Designing a minibinder against FliW

The target is the bacterial flagellar assembly factor FliW: MRKRELKVAQDSAAPKSGQNEGREKEVLIETSRFGEIEVDENRIIHFPEGILGFPQEKKFVILEHKPGSPFCWLQSVNSPELAFVMMNPLMVKKDYLEAFPASEKRLLEGDEGKHMALFAFVTIPRGQARKMSINLLGPILININKKTGRQLVLANSCFSTRQPVFPDSE

The starting binder is an 85-residue minibinder: MKKLSKETMEKILESLLDEYEKYKNGEITYEEFFEEVKKVYKEMRDKVDDEFIADLLDRLYEAAEKGNFKKFLMFLGFLLLILSN

The two are predicted to dock like this:
Amino acid sequence: MRKRELKVAQDSAAPKSGQNEGREKEVLIETSRFGEIEVDENRIIHFPEGILGFPQEKKFVILEHKPGSPFCWLQSVNSPELAFVMMNPLMVKKDYLEAFPASEKRLLEGDEGKHMALFAFVTIPRGQARKMSINLLGPILININKKTGRQLVLANSCFSTRQPVFPDSE
Amino acid sequence: MKKLSKETMEKILESLLDEYEKYKNGEITYEEFFEEVKKVYKEMRDKVDDEFIADLLDRLYEAAEKGNFKKFLMFLGFLLLILSN
């Protein structure tokens, strides 16, 4: 399966003539945080409208942080330096889905809704980790079956783009 | 007293993740795992100058002490992400 090697780069895998034509392919993705990584092509998630502020970024992959960690990265396939930290917004607001406007709730219902995953971007200010915040107004919705994603804007909601993850406890 | 750098704290805490994996895989007992958590906590706690990081370390220790491994991994994830930022 594979092509790639490595590092030396590269080395590895000699192409096999004709034998692997019907197989899934691995894609090499450059990342500034993790170096070069190999991912199965079917893990690429297409964002036809990009991300707010980054409309030209159309392809991403989700990378896990650590076992049991609440975080993952949405890593751009084409821009090594671009990755967004995400987490499950229900960890911050248990009733988040109940407060969705009706039109957006519909995206999570029915047979298609069973294949949807919901995330929200996290911002960690340098030197001020206590002020870590999550964007509940603009969550990320991913269709796992279609491998497509979009950033929603929950218009007519009271959600904040900067909801504290650790609210002031004093 | 010399305070720990973010990089040093991160490496020490990554070693706790490795120790948890040994416990999960049956290579060590809970008591052996928790002795390592205590050792790391004692070494780190007074050398952390950020009150928020210290609070997360206290919560990590409490979770391990109570055997609440879901919370232990959650707080470890918060700490590791914060320290890498």

Every structure and outcome here comes from computation, and none from a lab measurement.

1. Which way does binding move with methionine in place of the binder's Phe52 and serine in place of its Leu73? Phe52 rests against the target's Ala129, Arg130 and Phe166, and Leu73 against its Gly68. Result: sharply downward, by prediction. No reliable bound arrangement emerges. Lost hydrophobic packing is a plausible cause, but neither replacement can be singled out.

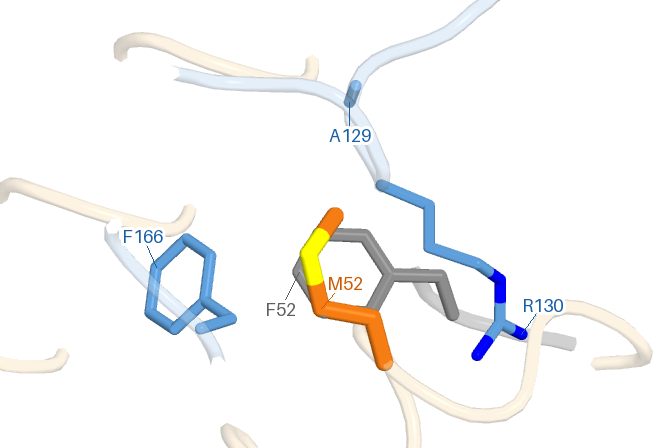
Methionine in place of Phe52 beside target Ala129, Arg130 and Phe166, with the old side chain gray, the new one orange and target residues blue. Dashes in these pictures mark polar contacts in a single prediction; the discussion ignores those that don't recur across predictions.

2. Does binding drop with phenylalanine in place of the binder's Met74, which lies against the target's Pro70 and Met91? Result: yes, predicted binding drops. The ring keeps those partners and reaches FliW's Phe166, but binder Phe78 loses target Pro70, and binder Leu17 and Leu80 lose target Lys66. A rigid ring may disturb neighbors that flexible methionine accommodates.

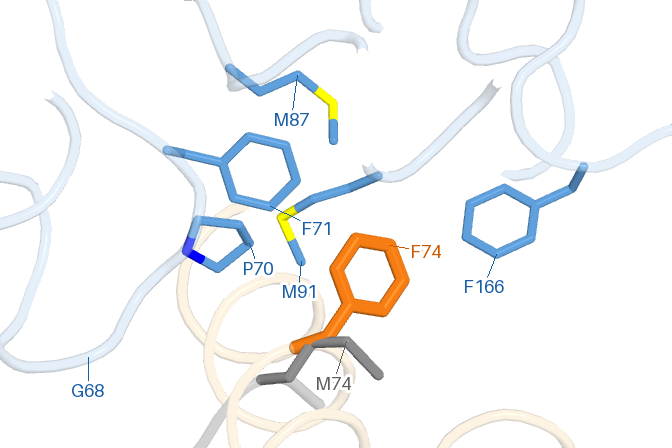
Phenylalanine in place of Met74, with target Pro70, Met91 and Phe166.

3. Is affinity gained or lost with isoleucine in place of the binder's Leu73, the fourth-helix residue covering target Gly68? Result: much of the predicted affinity is lost. Ile73 meets FliW's Pro70 and Met91 instead, and the binder shifts. Its Met74 and Phe78 leave target Pro70, and its Glu14 loses a salt bridge to target Lys66. The two side chains are equally large, so shape probably matters here.

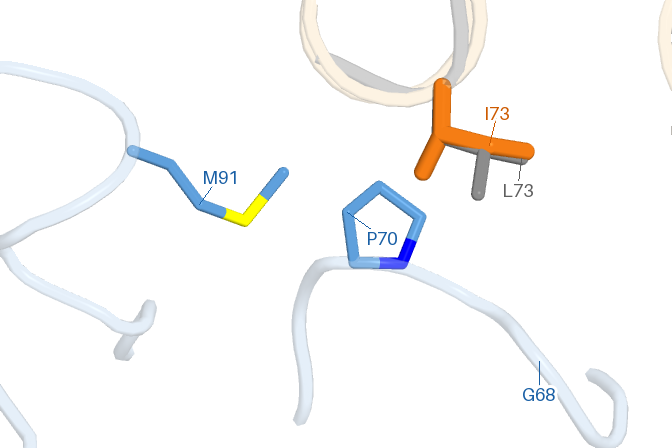
Isoleucine in place of Leu73 near target Gly68, Pro70 and Met91, with the old binder overlaid on the new pose.

4. The binder's terminal Asn85 only grazes the target's Ile124 and Arg126. With tyrosine in its place, does binding go down? Result: no, it stays about level in the prediction. Tyr85 settles against FliW's Arg33 and Ile124, but packing by a possibly mobile chain end seems to add little. The starting design remains the current lead.

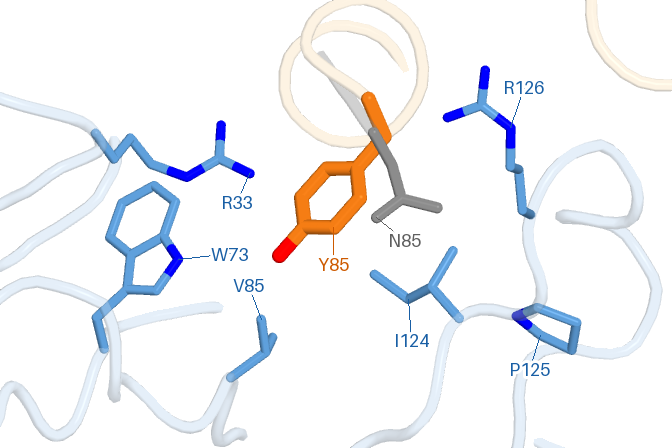
Tyrosine in place of Asn85, with target Arg33, Ile124 and Arg126.

5. Is phenylalanine in place of the binder's Glu14 an improvement or a regression? Glu14, on the first helix, forms a salt bridge with target Lys66. Result: a large predicted regression. The ring lies against FliW's His65 and Lys66, and the binder moves, losing its hold on target Gly68 and Pro70. Binder Asp18 takes over the salt bridge, which suggests that the charge pair cannot compensate for displaced packing.

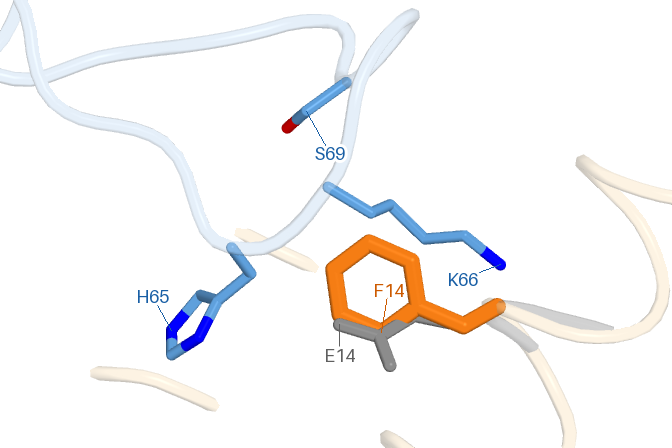
Phenylalanine in place of Glu14 near target His65 and Lys66, with the old binder overlaid on the new pose.

6. Where does binding head with leucine in place of the binder's Ile82, which sits against target Ala129 and Met132? Result: downward, the model predicts. Leu82 keeps FliW's Ala129 but trades Met132 for Ile124. Moving the side chain's branch point apparently spoils the fit toward the methionine.

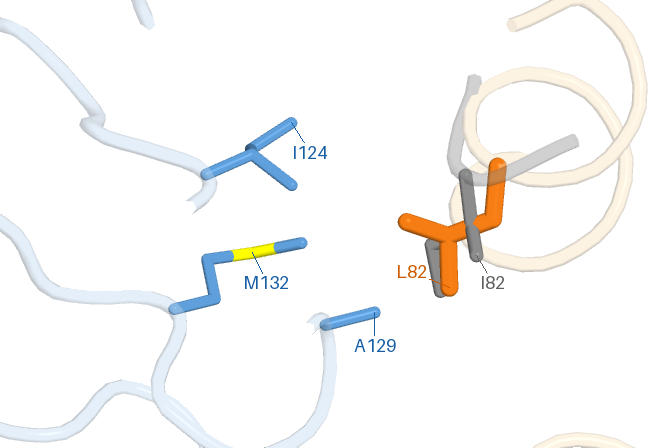
Leucine in place of Ile82, with target Ile124, Ala129 and Met132.

7. Does binding fall with isoleucine in place of the binder's Leu73 and glutamate in place of its Ile82? The original residues cover target Gly68 and target Ala129 and Met132, respectively. Result: yes, predicted binding falls steeply. Ile73 moves to FliW's Pro70, Glu82 finds no lasting partner, and the binder repositions. A charge probably suits that nonpolar patch poorly, but Ile73 alone was already very costly.

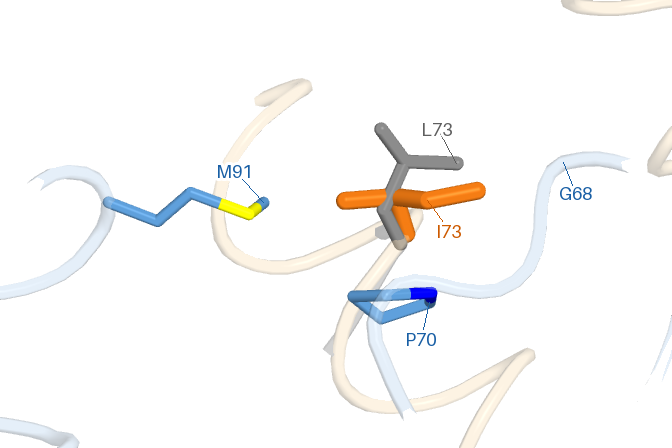
Isoleucine in place of Leu73 near target Gly68, Pro70 and Met91, with the old binder overlaid on the new pose.

8. Does the binder gain or lose affinity with leucine in place of Phe52 and lysine in place of Leu81? Phe52 touches target Ala129, Arg130 and Phe166, while Leu81 nestles among target His65, Phe71, Trp73 and Ile124. Result: it loses heavily in predicted affinity. The model cannot place this mutant with confidence. Burying a charge in a largely hydrophobic pocket is a likely problem, though Leu52 may contribute.

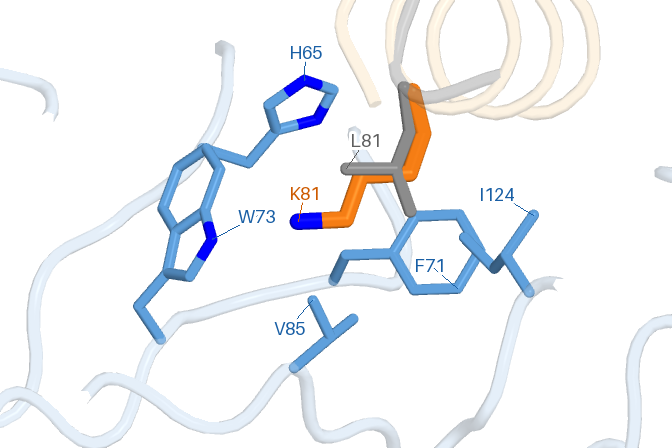
Lysine in place of Leu81 near target His65, Phe71, Trp73 and Ile124, with the mutant overlaid on the earlier pose.

9. Does binding weaken with valine in place of the binder's Leu81, in that same pocket of target His65, Phe71, Trp73 and Ile124? Result: no, it is predicted to strengthen, and this mutant becomes the current lead. Val81 retains FliW's His65 and Phe71. The shorter contact list does not explain the gain, though a compact hydrophobic side chain may let the helix seat more comfortably.

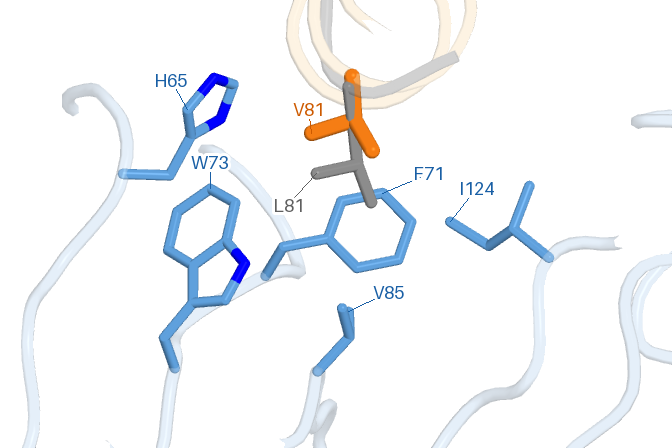
Valine in place of Leu81, with target His65, Phe71, Trp73 and Ile124.

10. Is leucine in place of the binder's Phe78 a step forward or back from the current lead? The ring spans target Pro70, Phe71, Met132, Val165 and Phe166. Result: a long step back in predicted binding. Leu78 no longer reaches FliW's Met132 or Val165. This broad hydrophobic surface seems to need the ring's full extent.

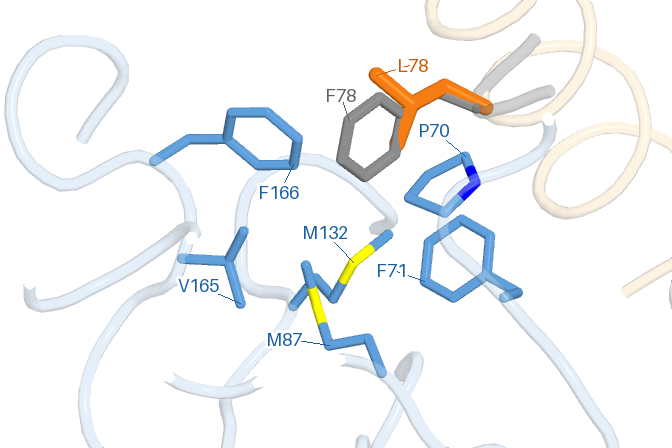
Leucine in place of Phe78, with target Pro70, Phe71, Met132, Val165 and Phe166.

11. Which direction does binding take with asparagine in place of both Met1 and Leu73 in the binder? Met1 has no stable partner on FliW, and Leu73 covers its Gly68. Result: far downward, as computed. Asn1 also stays unengaged, and Asn73 merely brushes target Gly68, Pro70 and Met91. The binder shifts, pulling its Met74 and Phe78 off target Pro70. Position 73 is the likelier cause, although this mutant does not isolate it.

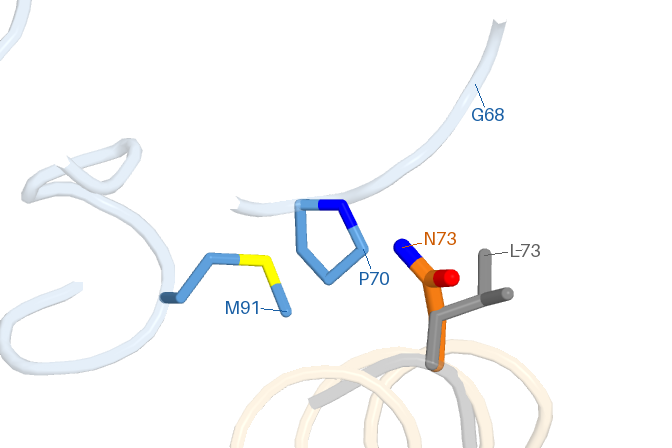
Asparagine in place of Leu73 near target Gly68, Pro70 and Met91, with the old binder overlaid on the new pose.

12. Does binding drop with asparagine in place of the binder's Val81, which rests on target His65 and Phe71? Result: yes, the predicted drop is severe. No dependable docking is found. Asparagine is close to valine in size, so its polar amide is probably what this pocket tolerates badly.

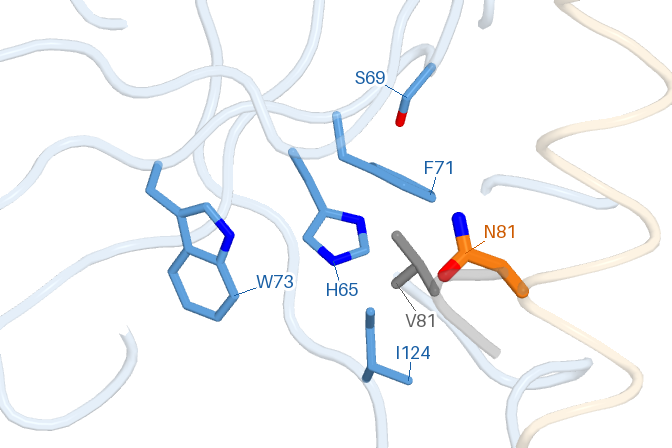
Asparagine in place of Val81, with target His65, Phe71, Trp73 and Ile124.

13. Is affinity gained or lost with aspartate in place of both Glu14 and Phe52 in the binder? In the current lead, Glu14 hardly reaches target Lys66, and Phe52 lies against target Ala129, Arg130 and Phe166. Result: predicted affinity is gained, making this mutant the current lead, with Val81 retained. Asp14 forms a salt bridge with FliW's Lys66. Asp52 keeps the ring's partners, hydrogen bonds to the backbone of target Ala129 and Arg130, and pairs with that arginine's charge, as binder Asp55 now does too. Binder Leu56 and Phe75 pick up target Pro167. Acids plausibly suit these positively charged loops, but the credit cannot be divided between the replacements.

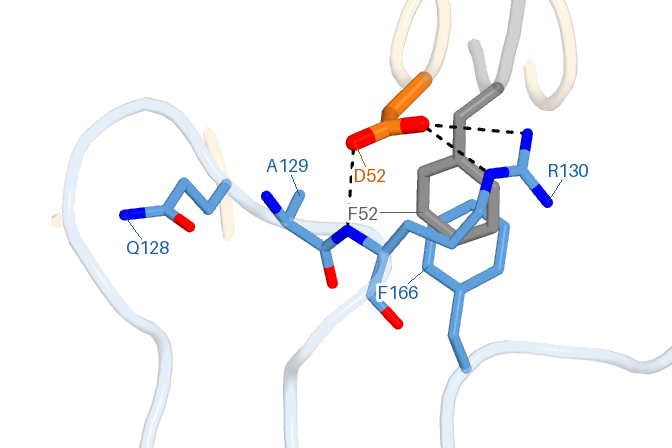
Aspartate in place of Phe52, with target Ala129, Arg130 and Phe166.

14. The binder's Glu21 just skims target Pro67. With leucine in its place, does binding go down? Result: yes, it goes down in the prediction. Leu21 only brushes FliW's Pro67 and Gly68. The binder slides, its Leu73 leaving target Gly68 and its Met74 leaving target Pro70. The leucine seems to buy little packing, though the contacts do not explain the slide.

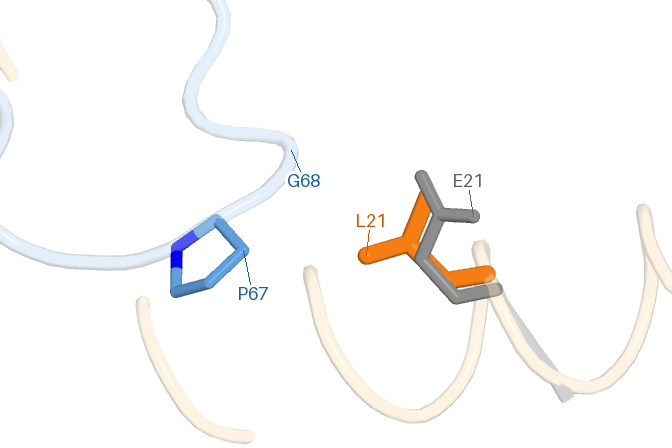
Leucine in place of Glu21 near target Pro67 and Gly68, with the old binder overlaid on the new pose.

15. Is asparagine in place of the binder's Leu73, together with leucine in place of its Val81, an improvement or a regression? Leu73 covers target Gly68, and Val81 now touches target His65, Phe71, Trp73, Val85 and Ile124. Result: a predicted regression. Both new residues keep those partners, and Leu81 adds a backbone hydrogen bond to FliW's His65, but binder Met74 loses target Pro70. Either replacement could be responsible, given the earlier mutants at these positions.

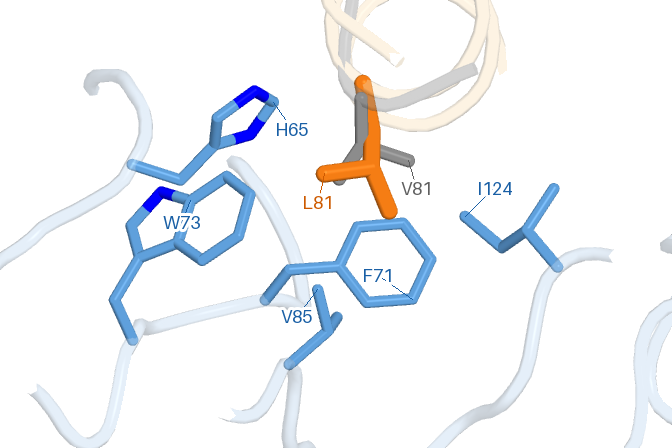
Leucine in place of Val81, with target His65, Phe71, Trp73, Val85 and Ile124.

16. Which way does binding move with leucine in place of the binder's Glu21 and phenylalanine in place of its Met74? Glu21 grazes target Pro67, and Met74 rests on target Pro70. Result: steeply downward, by prediction. Leu21 remains marginal, while Phe74 leaves FliW's Pro70 for Phe71, Met132 and Pro167. Binder Leu56 loses target Pro167, and binder Asn85 loses target Ile124. Each replacement was unfavorable alone, so both may contribute.

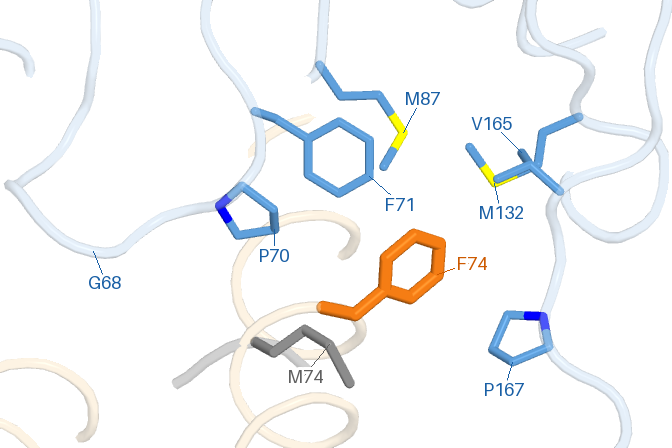
Phenylalanine in place of Met74, with target Pro70, Phe71, Met132 and Pro167.

The best design overall is mutant 13, which carries Asp14, Asp52 and Val81 and is predicted to bind better than the start, with a confidently modelled interface: MKKLSKETMEKILDSLLDEYEKYKNGEITYEEFFEEVKKVYKEMRDKVDDEDIADLLDRLYEAAEKGNFKKFLMFLGFLLVILSN

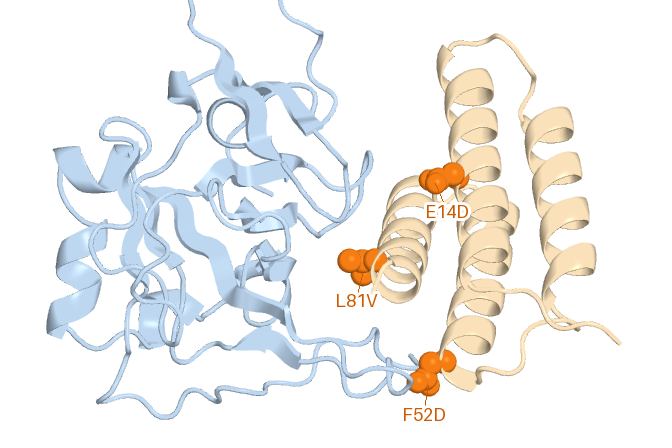
The final complex, with FliW pale blue, the binder pale orange and side chains that differ from the start as orange spheres.

For FliW, the predictions favor a closely fitted hydrophobic face on the binder's fourth helix. That means leucine at 73 over target Gly68, flexible methionine at 74 on target Pro70, and an aromatic ring at 78 across target Pro70, Phe71 and Met132. Position 81 does best with compact valine in the pocket around target His65, Phe71 and Trp73, and position 82 with isoleucine against target Ala129 and Met132.

Around that core, the predictions favor acids facing the target's basic residues: binder Asp14 toward Lys66, and binder Asp52 and Asp55 toward Arg130. The aspartates at 14 and 52 are supported only as a pair.

They disfavor polar or charged side chains in the core, most clearly at binder position 81, along with phenylalanine at 14 or 74, and leucine at 21 or 78. Even swapping leucine and isoleucine at 73 or 82 costs predicted binding, and new contacts offer little when the binder slips off the target's Gly68 and Pro70.